Side-chain substitutions in a nanobody against a Maribacter response regulator

The target was a response regulator receiver domain-containing protein from Maribacter.

Target sequence: MDNNIKVCVIDDDEVFQYTIFHTLQAHKTVDRIISFTDGAEAMTFFKENKDNHSILPDIIFLDVNMPVMDGYKFMDEYIDLIPKITKNITIYILSSSVDLVDFEKTKKIKEVTDYIIKPIRDTQLTKILAEL

Starting nanobody (VHH), numbered sequentially along the chain: QVQLQESGGGLVQAGGSLRLSCAASGTIFSDSSMGWYRQAPGKERELVASISGDGKTKYADSVKGRFTISRDNAKNTVYLQMNSLKPEDTAVYYCAVLVEVPWGTRSLELYWGQGTQVTVSS

All structures and binding effects described here were computed rather than measured.

1. The L98Y/S107G candidate ranked far lower than the starting nanobody. In the starting complex, L98 of CDR3 lay against the target's hydrophobic V98, L100 and F103, and CDR3 residue S107 touched target I116. The candidate could not be placed reliably on the target. Tyrosine may have been too bulky, or glycine may have loosened the loop, but the two effects could not be separated. The starting nanobody remained the working design.

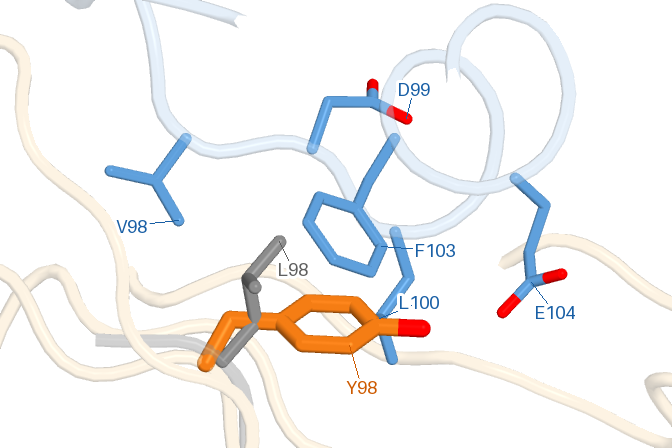
L98Y near target V98, L100 and F103, with the variant laid onto the earlier pose, the old side chain in gray, the new one in orange and target residues in blue. In every panel, a dashed line is a polar contact in that particular model; some don't hold up in repeat predictions, and the text doesn't count them.

2. With K58R/L110Q, computed binding went up. Arginine at CDR2 position 58 preserved the lysine's salt bridge to target D99 and its contact with V101, while glutamine at CDR3 position 110 rested on target F103 as leucine had. Arginine's broad charged group may pair better with aspartate, though the unchanged contacts did not explain the gain. Both substitutions entered the working design.

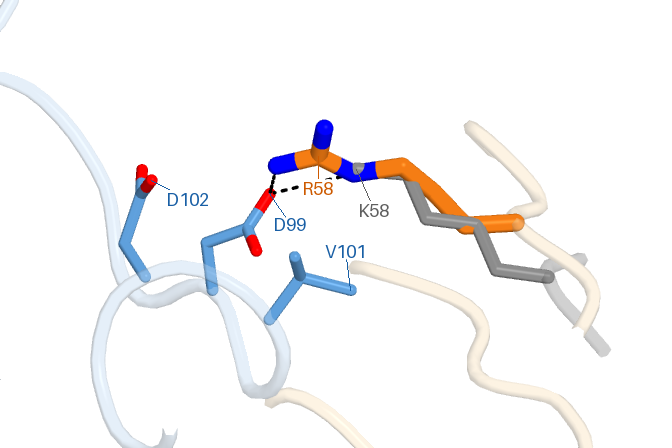
K58R beside target D99, V101 and D102.

3. S52W/L98M/L108F was computed to be unfavorable. In the working design, S52 of CDR2 only grazed target V98, while L98 and CDR3 residue L108 shared the hydrophobic patch, with L108 touching target V98, F103, Y115 and I117. The candidate settled into a different pose, with all three new side chains against target F21, and M98 also reaching Q25 and I33. The added bulk may have fitted the original site poorly, and the substitutions were dropped.

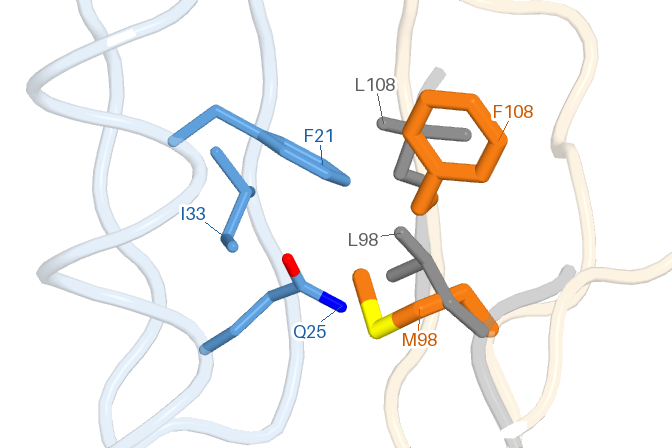
L108F and L98M with target F21, Q25 and I33, the old binder laid onto the new pose.

4. S52A left predicted affinity about the same. Alanine, like serine, made only marginal contact with target V98, suggesting that the serine hydroxyl contributed little. The working design retained S52.

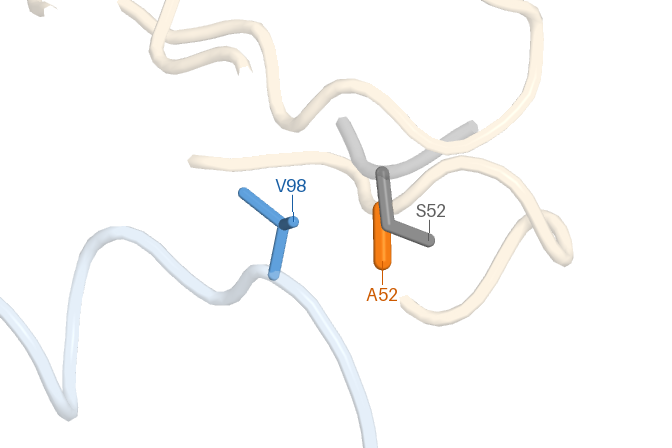
S52A near target V98.

5. The W103G/Q110I candidate ranked lower. W103 of CDR3 had just brushed target R121, and glycine made no lasting contact. I110 touched target L100 as well as F103, but S33 of CDR1 lost its packing against that same leucine. The extra hydrophobic contact may simply have displaced another, or glycine may have made CDR3 too flexible. Neither substitution was kept.

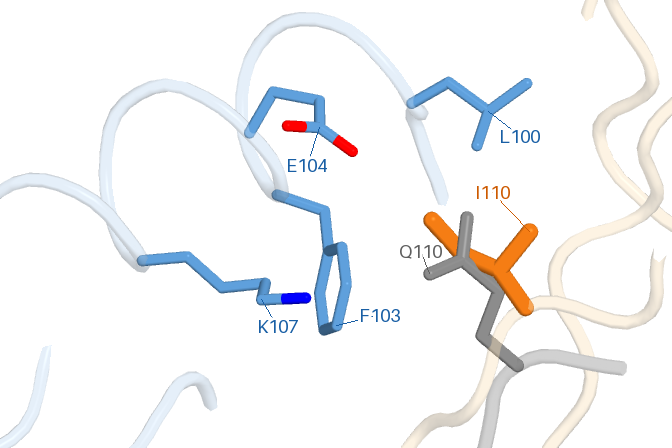
Q110I among target L100, F103, E104 and K107.

6. Computed binding hardly moved with R58H/G104T. Histidine stayed against target V101 but gave up the salt bridge to D99. In CDR3, G104 had skimmed target Q124 and K127, and threonine had no consistent partner. The salt bridge therefore seemed dispensable in this setting, unless the second substitution offset its loss. The working design was unchanged.

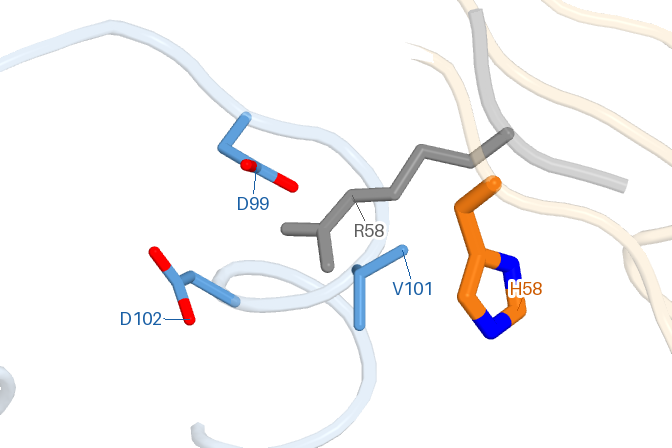
R58H beside target D99, V101 and D102.

7. L98S/S107G/L108I was predicted to destabilize the complex severely, and no dependable pose emerged. Both leucines had covered the patch around target V98 and F103, and S107 in the working design formed a hydrogen bond to the backbone of target Y115. The candidate made one leucine small and polar, reshaped the other and removed the serine hydroxyl. Any of these could have contributed, and all were discarded.

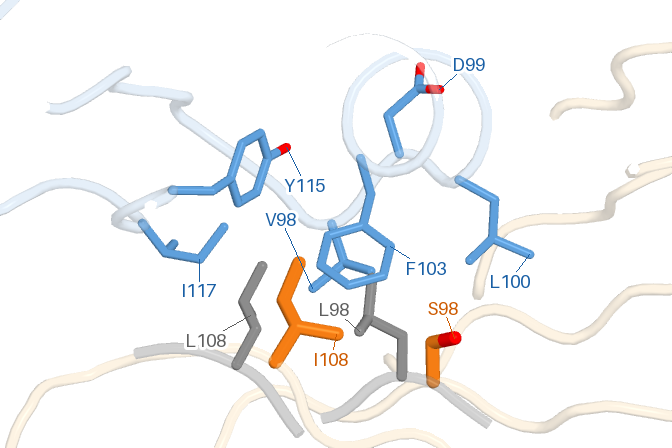
L108I and L98S with target V98, L100, F103, Y115 and I117.

8. Predicted affinity decreased sharply with L98I/S107G. Isoleucine still met target V98, L100 and F103, but G107 lost the hydrogen bond to target Y115 and only grazed R121 and Q124. Binder S33 came away from target L100, and binder T105 from I128, although binder R106 gained a salt bridge to target D114. This suggested a rearranged CDR3, which either the branched isoleucine or the flexible glycine could have caused. The candidate was set aside.

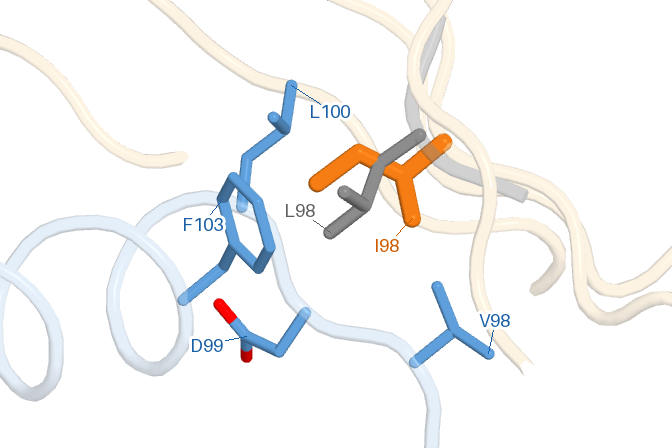
L98I against target V98, L100 and F103.

9. S33A/S52R/G53A was computed to be favorable. Where serine had hardly reached the target, R52 lay along target D99, formed a salt bridge with it and donated a hydrogen bond to S97. A33 kept contact with target V98 and L100 but gave up the serine's contact with D99 and its hydrogen bond to the L100 backbone. CDR2 position 53 had no stable contact as glycine or alanine. A long, positive side chain reaching the acidic loop was a plausible source of the gain, though it was not tested alone. All three substitutions joined the working design.

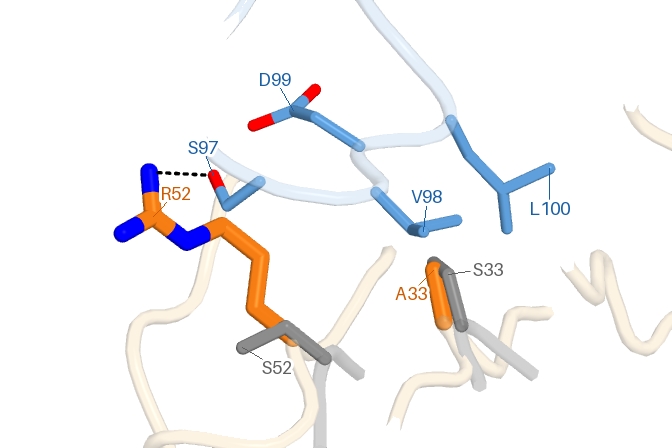
S33A and S52R beside target S97, V98, D99 and L100.

10. A33L/R106T ranked far below the working design and could not be positioned with confidence. A33 had sat against target V98 and L100, where leucine may have lacked room. R106 of CDR3 had no steady target contact at this stage, although its replacement could have affected the loop's shape or charge. The working design kept both original residues.

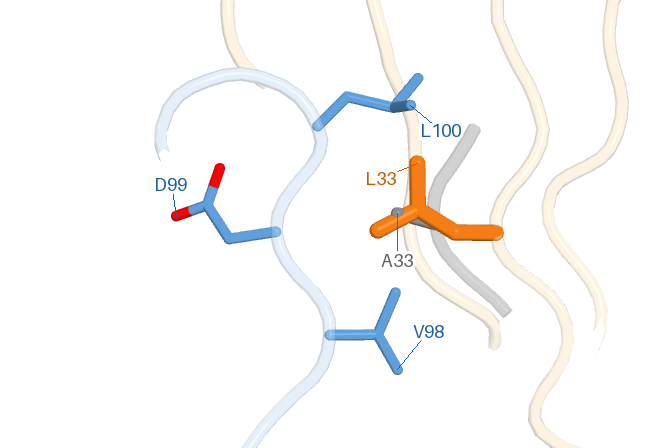
A33L beside target V98, D99 and L100.

11. L108D alone made computed binding go down steeply, leaving no reliable pose. Leucine had nestled among target V98, F103, Y115 and I117. Aspartate offers little nonpolar surface, and burying its charge there would mean shedding water without gaining a charged partner. This was the likely reason for the loss, and L108 was retained.

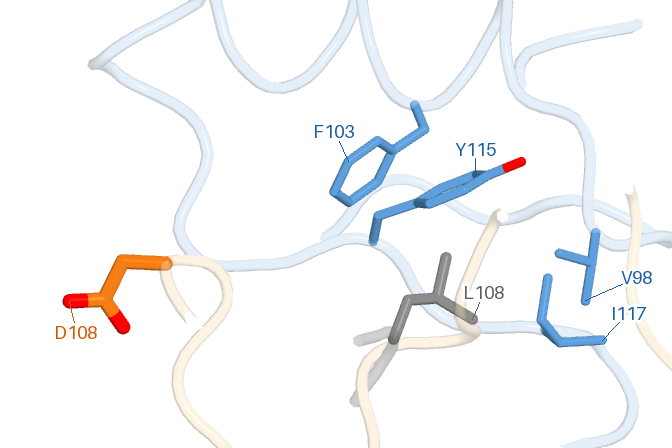
L108D near target V98, F103, Y115 and I117, with the variant laid onto the earlier pose.

12. The L98V/E100F candidate was predicted to destabilize the complex. The shorter valine still reached target V98, L100 and F103. CDR3 residue E100 had rested on target I117, whereas phenylalanine only brushed I117 and R121. Binder S107 gained a hydrogen bond to target Q124, but framework residue Y37 lost its packing on target L100. Looser packing from either substitution could have accounted for the result, and neither was carried forward.

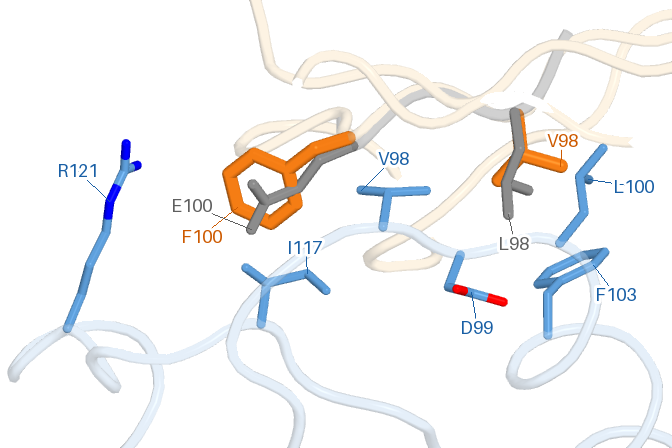
L98V and E100F with target V98, L100, F103, I117 and R121.

13. R52W/L98W was computed to be strongly unfavorable. The nanobody adopted another pose, losing R52's bonds to target S97 and D99 and L98's place on the hydrophobic patch. W52 instead packed and hydrogen-bonded with target H22, while W98 met Q25 and the stretch from V30 to I33. The large rings may not have fitted the original site, and their new contacts did not compensate. The working design stood.

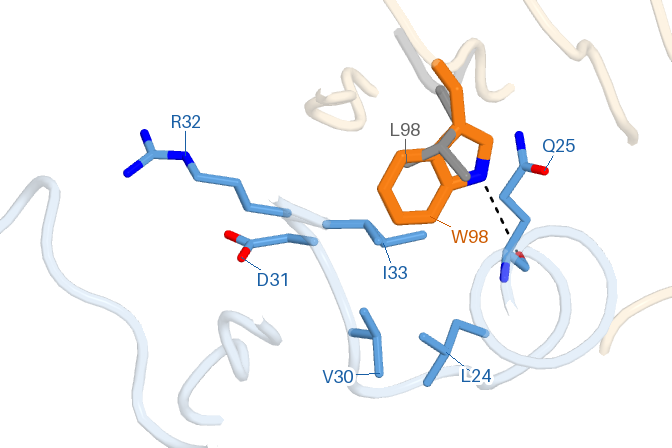
L98W with target Q25, V30, D31, R32 and I33, the old binder laid onto the new pose.

14. With E100L, predicted affinity increased. Leucine lay against target I117 as glutamate had, and binder R106 gained a hydrogen bond to the I117 backbone. A nonpolar side chain probably suited the isoleucine better than a carboxylate did. Shape may also have mattered, since phenylalanine had made little contact from this position in candidate 12. E100L became part of the working design.

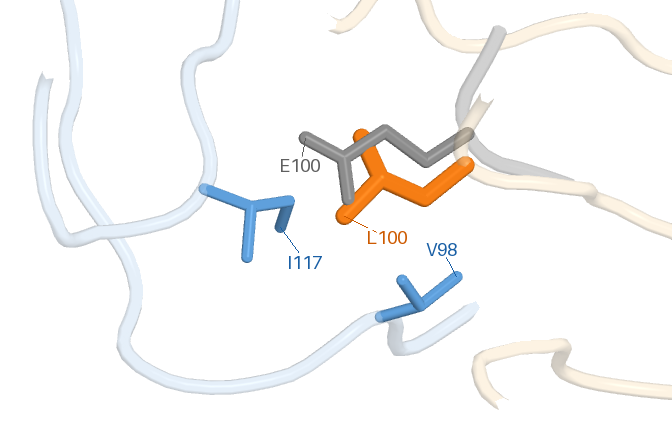
E100L beside target V98 and I117.

15. G104P ranked about level with the working design. The glycine backbone now formed a hydrogen bond to target T123, whereas proline only lightly touched T123 and Q124. Either that bond was worth little or a stiffer loop made up for it; the contacts did not settle which. G104 stayed.

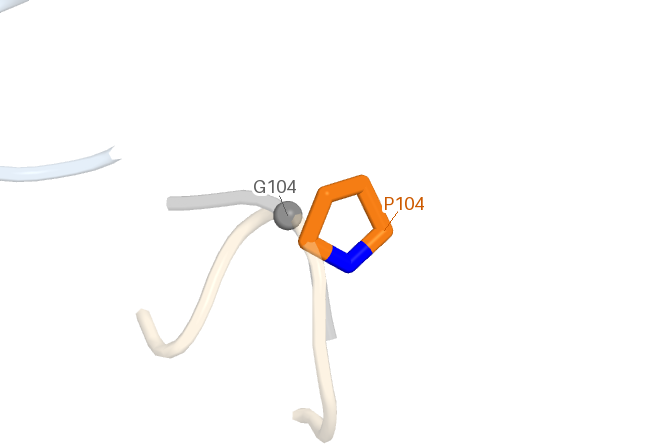
G104P, with no target residue close enough to be drawn.

16. Computed binding fell a long way with G35K/R58P, and the candidate had no trustworthy pose. G35, at the end of CDR1, had lain just within reach of target L100, so lysine may have forced bulk and charge against a hydrophobic residue. R58 by then bridged to target D99 and D102 and touched V101. Proline could not form those salt bridges and may have distorted the backbone. Both substitutions were rejected.

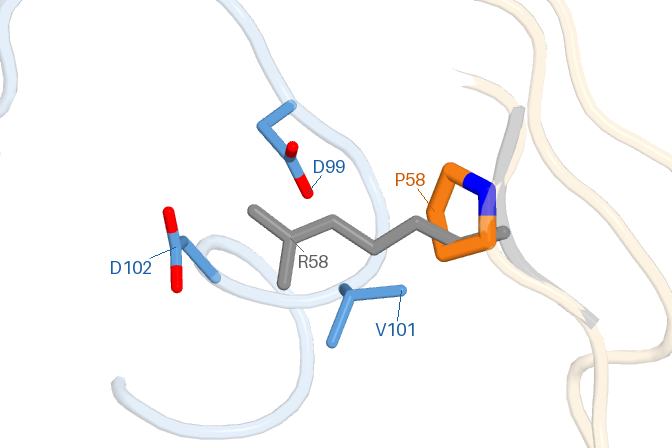
R58P near target D99, V101 and D102, with the variant laid onto the earlier pose.

17. L98M had essentially no effect on predicted affinity. Flexible methionine covered target V98, L100 and F103 as leucine had. Binder D31 gained a hydrogen bond to the target V98 backbone, while binder Y37 lost its packing on target L100. This tolerance suggested that methionine alone had not caused the setback in candidate 3. The working design kept L98.

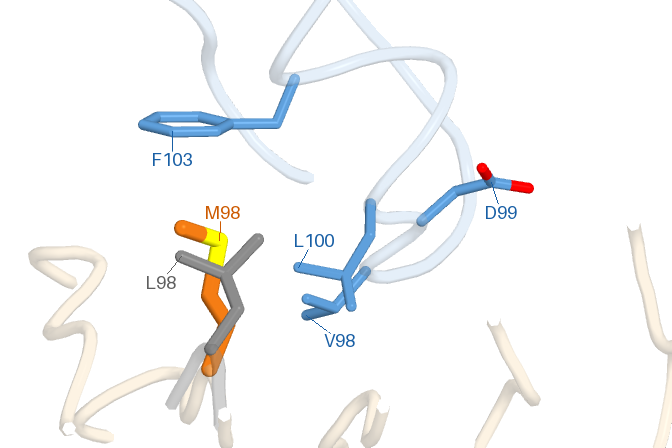
L98M against target V98, L100 and F103.

The best design overall was candidate 14, carrying S33A/S52R/G53A/K58R/E100L/L110Q. It ranked far higher than the starting nanobody, and its interface was predicted with moderate confidence.

Final sequence: QVQLQESGGGLVQAGGSLRLSCAASGTIFSDSAMGWYRQAPGKERELVASIRADGKTRYADSVKGRFTISRDNAKNTVYLQMNSLKPEDTAVYYCAVLVLVPWGTRSLEQYWGQGTQVTVSS

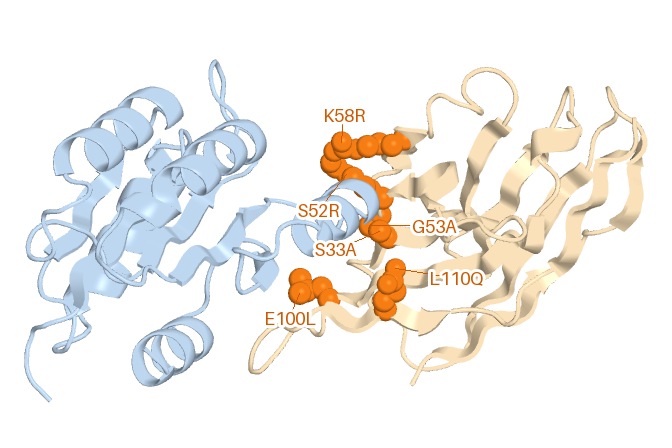
The whole final complex, with the target in pale blue, the binder in pale orange and the side chains that differ from the start as orange spheres.

The predictions favored a binder that covered the target's V98, L100, F103, Y115 and I117 with medium-sized nonpolar side chains. Binder L108 had the clearest support, position 98 accepted leucine or methionine, and leucine improved on glutamate at binder position 100. Binder A33, Y37, L47 and S50 surrounded target L100, with Y37 also hydrogen-bonding to target E104, while binder Q110 rested on target F103.

Beside this patch, the favored designs met target D99 and D102 with arginines at binder positions 52 and 58, although histidine at 58 was tolerated in one pairing. Binder G104, T105 and R106 added hydrogen bonds around target I117 to Q124, where proline at 104 made little difference.

The predictions argued most directly against aspartate at binder position 108. They also disfavored candidates with aromatic rings at 52 or 98, larger side chains at 33 or 35, proline at 58 or glycine at 107, though each of these was tried only alongside other substitutions.